Mutating a nanobody against a bacterial UspA domain-containing protein

The target was a bacterial UspA domain-containing protein, or possibly one domain of it: MKILVGYDGSKVAEEAVKLAQKHGHAFKAEIYILTSLMQSPTLKKEDIDKAESKLEKLRTAFKIDDIPCETQASVNFQSPGEHLVYYAKDNNIDEIIIGVRRRSKVGKMVFGSTAQYVILEAPCPVLAVK

The starting nanobody, numbered sequentially rather than by an antibody scheme, was: QVQLQESGGGLVQPGGSLRLSCSASGSTFGVTIMGWYRQALGKQRELVANIDINGNTLYIDSVKGRFTISRDNAKNMVYLQMNSLKPEDTAVYFCNAIYQNLRPRSKIEDYWGQGTQVTVSS

Structure prediction before any mutation:
Amino acid sequence: MKILVGYDGSKVAEEAVKLAQKHGHAFKAEIYILTSLMQSPTLKKEDIDKAESKLEKLRTAFKIDDIPCETQASVNFQSPGEHLVYYAKDNNIDEIIIGVRRRSKVGKMVFGSTAQYVILEAPCPVLAVK
Amino acid sequence: QVQLQESGGGLVQPGGSLRLSCSASGSTFGVTIMGWYRQALGKQRELVANIDINGNTLYIDSVKGRFTISRDNAKNMVYLQMNSLKPEDTAVYFCNAIYQNLRPRSKIEDYWGQGTQVTVSS
């Protein structure tokens, strides 16, 4: 079983990682953690370094728990959601776990653009974590 | 591991044109994004334009329609055609390359050239 986690360093992304750890144990799954950095005028070297450092800490934590884990950071012109879906197709991912946040008080269902795209376009089941 | 060499900077009058060139050498297989940043005196370095290996481009708003980025993958070259130059385009222009090795473990490195001065004055 292959589980993909979308990770942007947010609190909800940390909750998604915790769920992936539980599923890694329960299903003896292989864990894939992806940070997609969208190319933009404001993207800095520091943002890249922080992403890689956080992913290395996660890889180490999963290795200590004896759970197979691969991590990837990449800089892309495509959106994080598009990248997650593309990665899931290319790697035969069985389950995607993503963190979701409530946006504003406007009274409608509020997913970020990444979560909305992944839920609608993923080739496999998607678990959304609050 | 990747070395970048800029050329084409200089002094030009407002409304004029310049073409910047950047060659990449060394371990260039993993270079997926190349582009140009600029730094004006007393300001932070800012992106001007980027291009990936597939030809997708990104420009900042202040240069759209005036600057064109292009890439020759066979020669590991990136070019910036700068038309309708304005005094506010005066800066040191730096070539940038983003190296991404995605396997067996992802690694992102960025590389910078020495910079080339572009001066737009009457």

All structures and binding effects here are a model's predictions, presumably reasonable but never measured.

The first candidate combined I51F in CDR2 with Q100M in CDR3. Binder Ile51 only grazed target Phe77, while Gln100 lay against target Ser74 and Val75 and hydrogen-bonded to the Val75 backbone. Following these mutations, the complex showed greatly impaired predicted binding, and the starting design remained the current lead. The variant could not be placed reliably. Methionine lacks glutamine's amide, so a lost hydrogen bond is a plausible cause, though the bulkier Phe51 may share the blame.

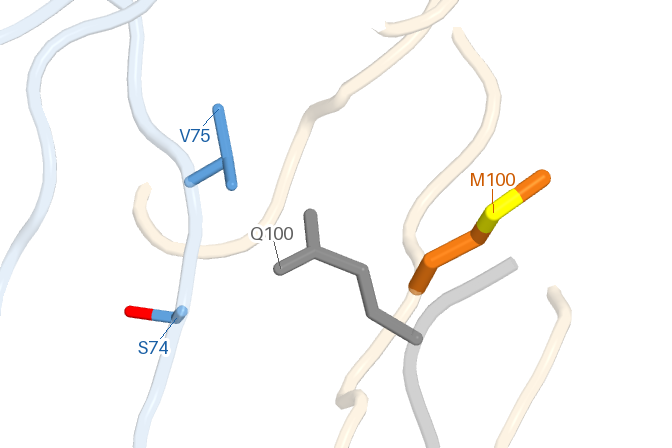
Q100M is shown with the old side chain in gray, the new one in orange, and target Ser74 and Val75 in blue. Here and below, any dashes link polar atoms that lie close in one sampled model; the text counts only contacts that most of the models share.

I33L altered a CDR1 residue that rested on target Val75 and Phe77. Relative to the current lead, it made the nanobody a poorer predicted binder and was dropped. No dependable binding geometry emerged. Leucine is about as large and hydrophobic as isoleucine but branches farther from the backbone, which suggests that shape mattered here.

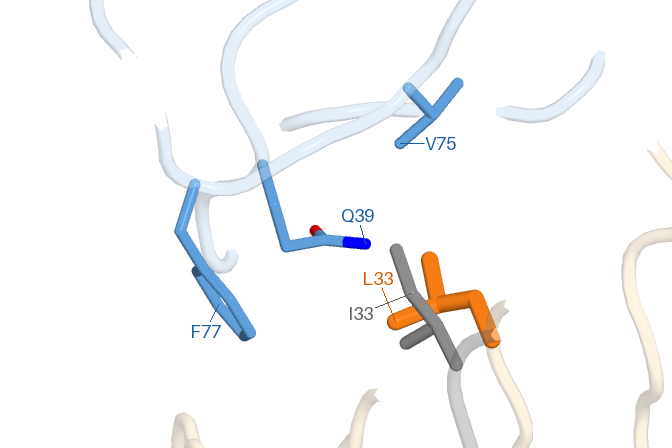
I33L is shown with target Gln39, Val75 and Phe77.

S106T changed a CDR3 serine that touched target Gln72 and hydrogen-bonded to the backbone of target Thr71 and Ala73. Against the current lead, it was predicted to lose on binding and was set aside. Its placement was uncertain. Threonine keeps the hydroxyl, so its extra methyl group may have crowded the target strand or disturbed the loop.

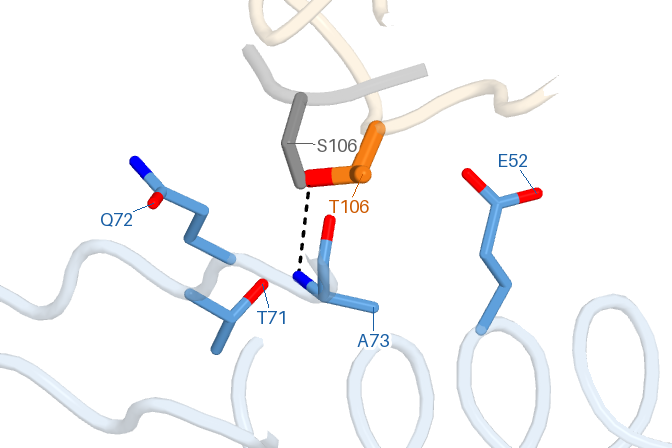
S106T is shown with target Glu52, Thr71, Gln72 and Ala73.

The next candidate paired I53L and T57S in CDR2. Ile53 had no consistent target contact, and Thr57 only brushed target Phe77. Following these mutations, the complex showed improved predicted binding, and both entered the current lead. Neither new residue made more contact than the old one, although binder Asn50 replaced Leu58 against target Gln39. The contacts do not clearly explain the gain, and neither mutation can be credited alone.

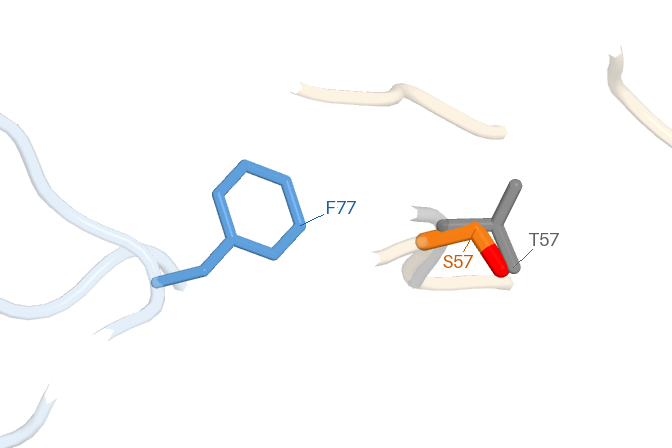
T57S is shown with target Phe77.

I108S replaced a CDR3 isoleucine nestled among target Ile48 and Glu52, on a helix, and Ala73 and Ser74, on a strand. Its backbone also hydrogen-bonded to Glu52. Relative to the current lead, the mutation made a much poorer predicted binder and was discarded. The model found no convincing pose. Small, polar serine probably could not fill the space between helix and strand.

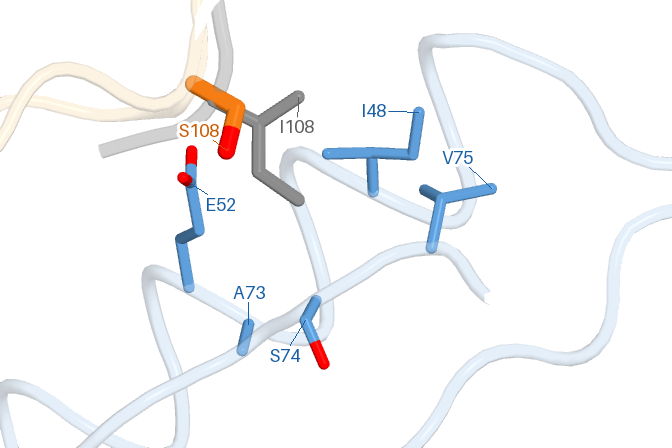
I108S is overlaid on the earlier design's pose, with target Ile48, Glu52, Ala73, Ser74 and Val75.

S106V and K107N came together in CDR3. Ser106 now touched target Gln72 and bonded to the Ala73 backbone, while Lys107 skimmed target Glu52. Against the current lead, the pair was predicted to lose heavily and was not kept. Its contacts could not be assigned with confidence. Valine, like threonine, branches at the beta carbon, which may suit position 106 badly, but K107N could also have contributed.

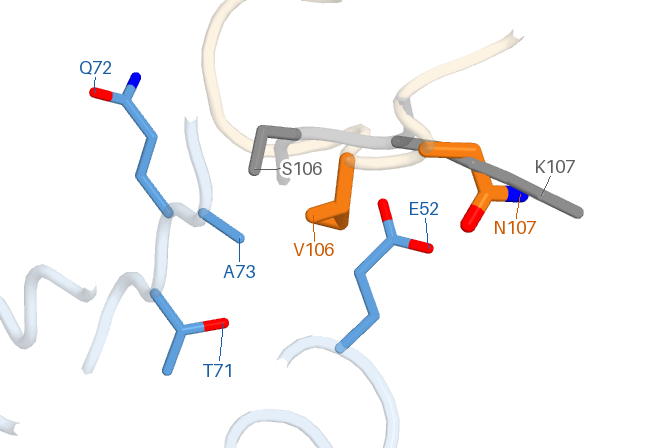
S106V and K107N are shown with target Glu52, Thr71, Gln72 and Ala73.

N50K changed the CDR2 asparagine lying against target Gln39. Following this mutation, the complex showed severely impaired predicted binding, so the current lead stood. No trustworthy pose was obtained. Lysine may have been too long for the space beside this target loop, or its charge too costly to bury.

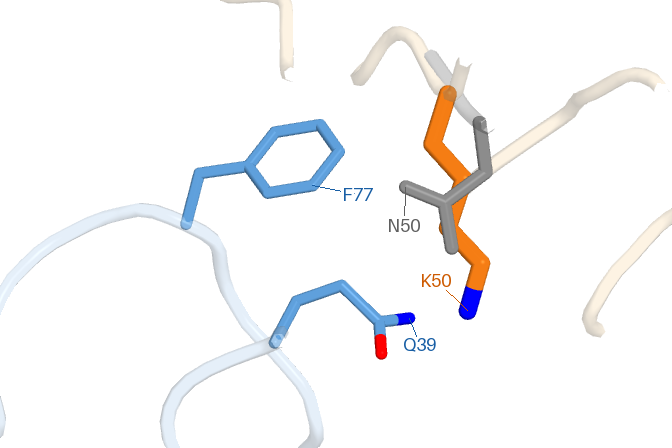
N50K is shown with target Gln39 and Phe77.

Another candidate joined N50Y to I98G in CDR3. Both old residues met target Gln39, Ile98 only faintly. Relative to the current lead, the pair made a far poorer predicted binder and was dropped. The model could not settle on an arrangement. Tyrosine may have crowded Gln39, and glycine may have loosened CDR3, but these effects cannot be separated.

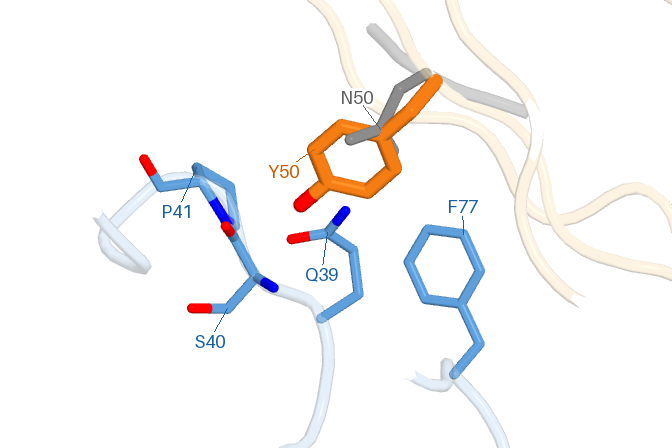
N50Y is shown with target Gln39, Ser40, Pro41 and Phe77.

Q100T and I108H altered the binder glutamine bonded to target Val75 and the isoleucine seated between the target's helix and strand. Against the current lead, they were predicted to lose by a wide margin, and neither was retained. The pose was again unreliable. Threonine may be too short for glutamine's hydrogen bond, and the flat, polar histidine ring may pack poorly in isoleucine's place.

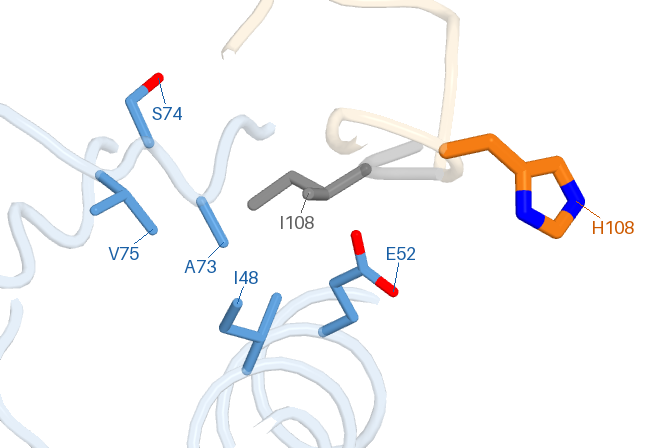
I108H is shown with target Ile48, Glu52, Ala73, Ser74 and Val75.

N50S changed the binder asparagine beside target Gln39. Following this mutation, the complex showed greatly improved predicted binding, and the candidate became the current lead. Ser50 stayed against Gln39 and added a hydrogen bond to it, while binder Asn56 eased away from target Phe77. A short hydroxyl-bearing side chain probably met the glutamine amide without crowding it, consistent with the losses in candidates carrying lysine or tyrosine here.

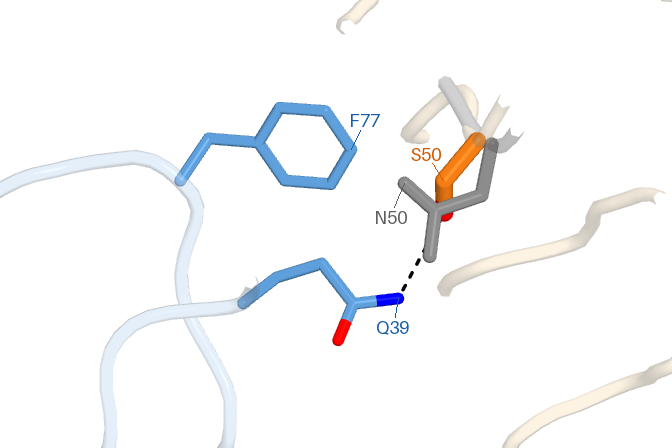
N50S is shown with target Gln39 and Phe77.

I108R replaced the binder isoleucine that now contacted target Ile48, Glu52, Ala73, Ser74 and Val75. Relative to the current lead, it made a poorer predicted binder and was rejected. Arg108 still touched Ile48 and formed a salt bridge with Glu52, but lost the strand contacts and the backbone hydrogen bond. Elsewhere, binder Asn101 bonded to target Gln72, binder Leu102 reached target Tyr87 and Asp90, and binder Asp110 left target Lys45. The new interactions apparently could not repay the loss of isoleucine's snug fit.

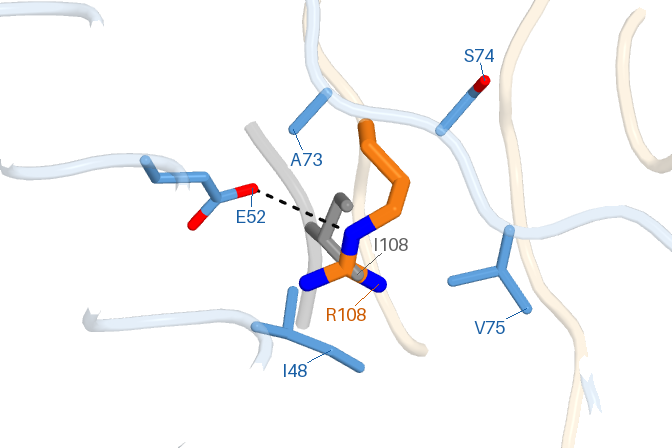
I108R is shown with target Ile48, Glu52, Ala73, Ser74 and Val75.

N56P changed a CDR2 residue by then in only glancing contact with target Phe77. Against the current lead, it was predicted to tie and was not adopted. Pro56 sat more fully against the aromatic ring, suggesting that extra contact here was worth little.

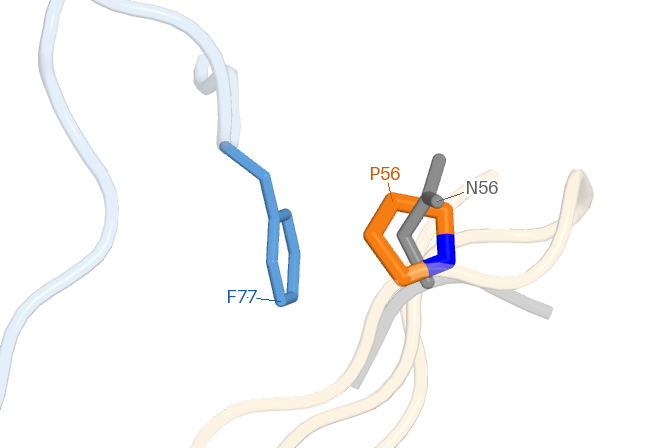
N56P is shown with target Phe77.

D110F replaced a CDR3 aspartate that rested against target Lys45, though without the salt bridge seen in the starting design. Following this mutation, the complex showed improved predicted binding, and Phe110 joined the current lead. The ring contacted both Lys45 and Ile48 on the target helix, and binder Asn56 returned to target Phe77. Lysine's hydrocarbon stem and the nearby isoleucine probably offered a nonpolar surface better suited to phenylalanine.

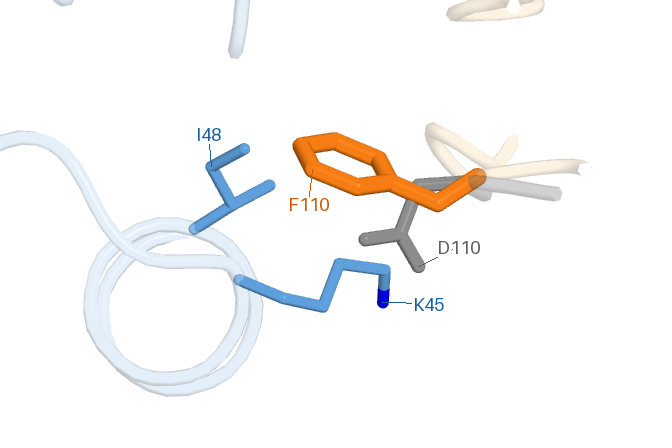
D110F is shown with target Lys45 and Ile48.

Y99S and L102S changed two CDR3 residues with no persistent target contact. Relative to the current lead, they made an equivalent predicted binder and were not carried forward. Neither serine engaged the target, although binder Arg105 gained a salt bridge with target Glu56. The two larger side chains seemed dispensable for binding.

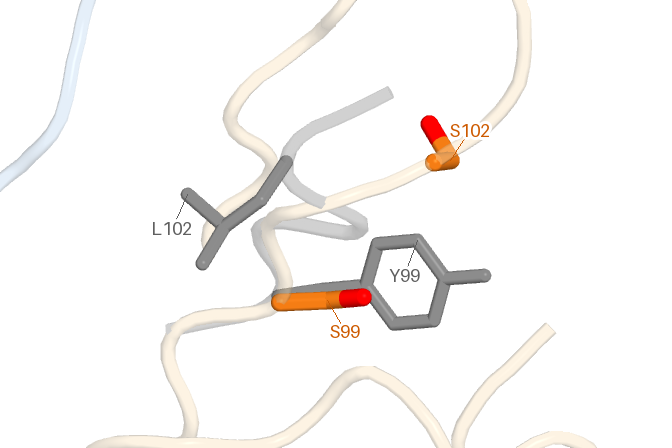
Y99S and L102S are shown with the old binder overlaid on the new pose and no target residue close enough to draw.

S106A changed a binder serine that by this stage only grazed target Glu52. Against the current lead, it was expected to tie, and serine stayed. Ala106 made the same faint contact, so the hydroxyl seemed unnecessary in this setting. Together with the threonine and valine candidates, made from earlier leads, this suggests a preference for small, unbranched residues.

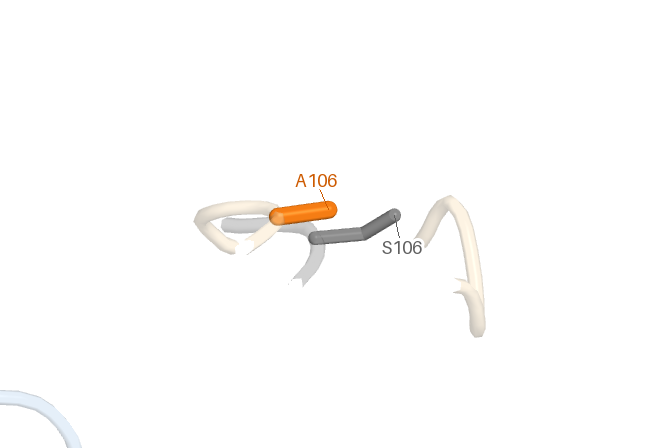
S106A is shown with no target residue close enough to draw.

N56Y replaced the CDR2 asparagine resting on target Phe77. Following this mutation, the complex showed essentially unchanged predicted binding, and the current lead stood. Tyr56 only brushed Phe77, and binder Leu58 lost contact with target Ser40. As with proline, the closeness of position 56 to Phe77 appeared to matter little.

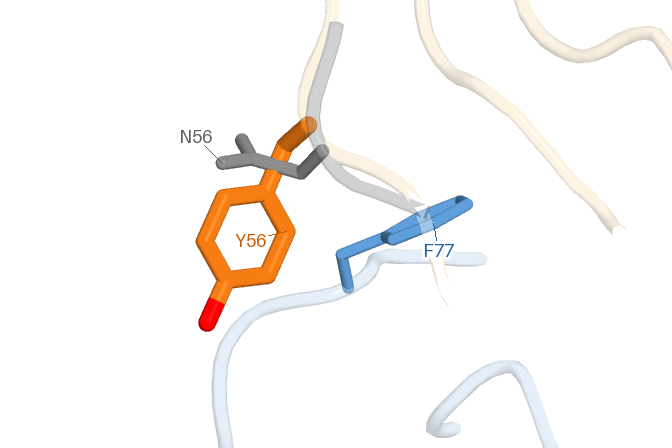
N56Y is shown with target Phe77.

N101R was then combined with S106A in CDR3. Asn101 had no stable target contact, and Ser106 skimmed target Glu52. Relative to the current lead, the pair made a comparable predicted binder and was not kept. Arg101 just reached target Gln72, and Ala106 still skimmed Glu52. Binder Arg105 gained a backbone hydrogen bond with target Thr71, while binder Leu58 and Ile108 lost their packing against target Ser40 and Glu52, respectively. These shifts may have cancelled out.

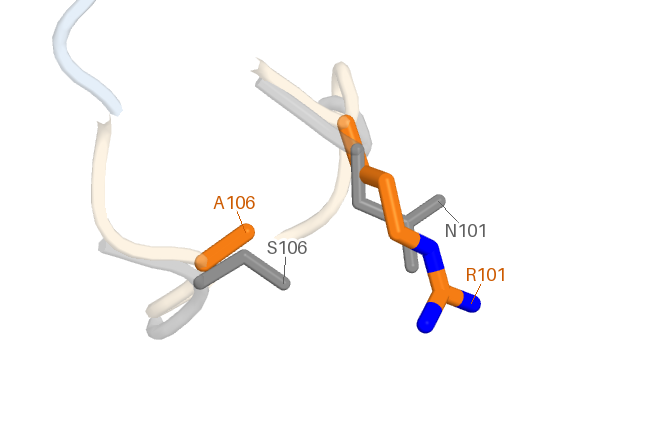
N101R and S106A are shown with no target residue near enough to include.

Q100T was also paired with L102V. Gln100 touched target Val75 and bonded to its backbone, whereas Leu102 had no regular partner on the target. Against the current lead, the pair was predicted to lose and was dropped. Thr100 and Val102 only grazed target Ala73 and Gln72, respectively. Among other shifts, binder Lys107 approached the like-charged target Lys45, and binder Leu58 left target Gln39. Losing the Val75 hydrogen bond is a likely cause, since position 102 had tolerated serine, but Gln100 was never mutated alone.

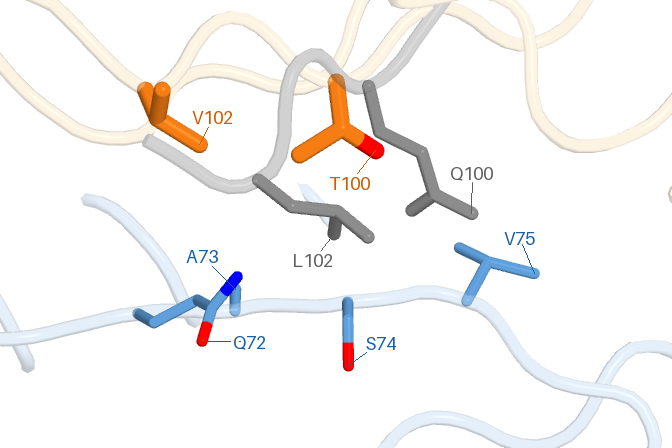
Q100T and L102V are shown with target Gln72, Ala73, Ser74 and Val75.

The best design overall carried N50S, I53L, T57S and D110F. It was predicted to bind far better than the starting nanobody, with a confidently modelled interface.

Its sequence was: QVQLQESGGGLVQPGGSLRLSCSASGSTFGVTIMGWYRQALGKQRELVASIDLNGNSLYIDSVKGRFTISRDNAKNMVYLQMNSLKPEDTAVYFCNAIYQNLRPRSKIEFYWGQGTQVTVSS

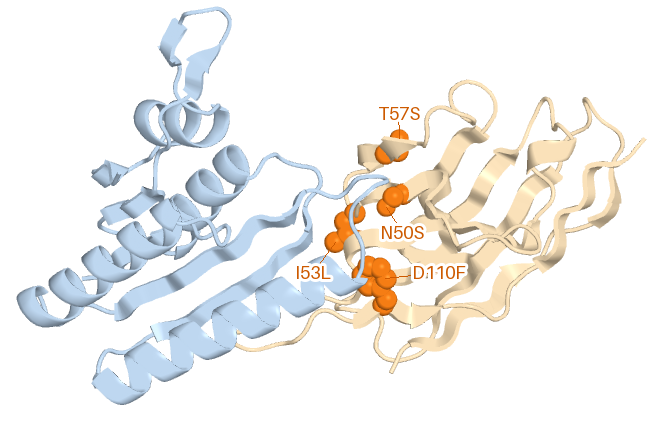
The whole final complex is shown with the target in pale blue, the binder in pale orange, and side chains that differ from the start as orange spheres.

Against this target, the predictions favored well-fitted nonpolar side chains at three binder positions: isoleucine at 108 between the target's helix and strand, isoleucine at 33 on target Val75 and Phe77, and phenylalanine at 110 across target Lys45 and Ile48. They also favored hydrogen bonds from a small serine at 50 to target Gln39 and, less certainly, from glutamine at 100 to the target Val75 backbone. Binder Leu47, Leu58 and Ile60 covered target Pro41, while binder Asp52 and Arg105 met target Phe77 and Arg59, respectively, but none of these was varied.

Binder positions 56, 99, 101 and 102 accepted some changes without predicted gain. The predictions argued against long or bulky residues at 50, beta-branched ones at 106, polar or charged ones at 108, and even the seemingly mild exchange of isoleucine for leucine at 33.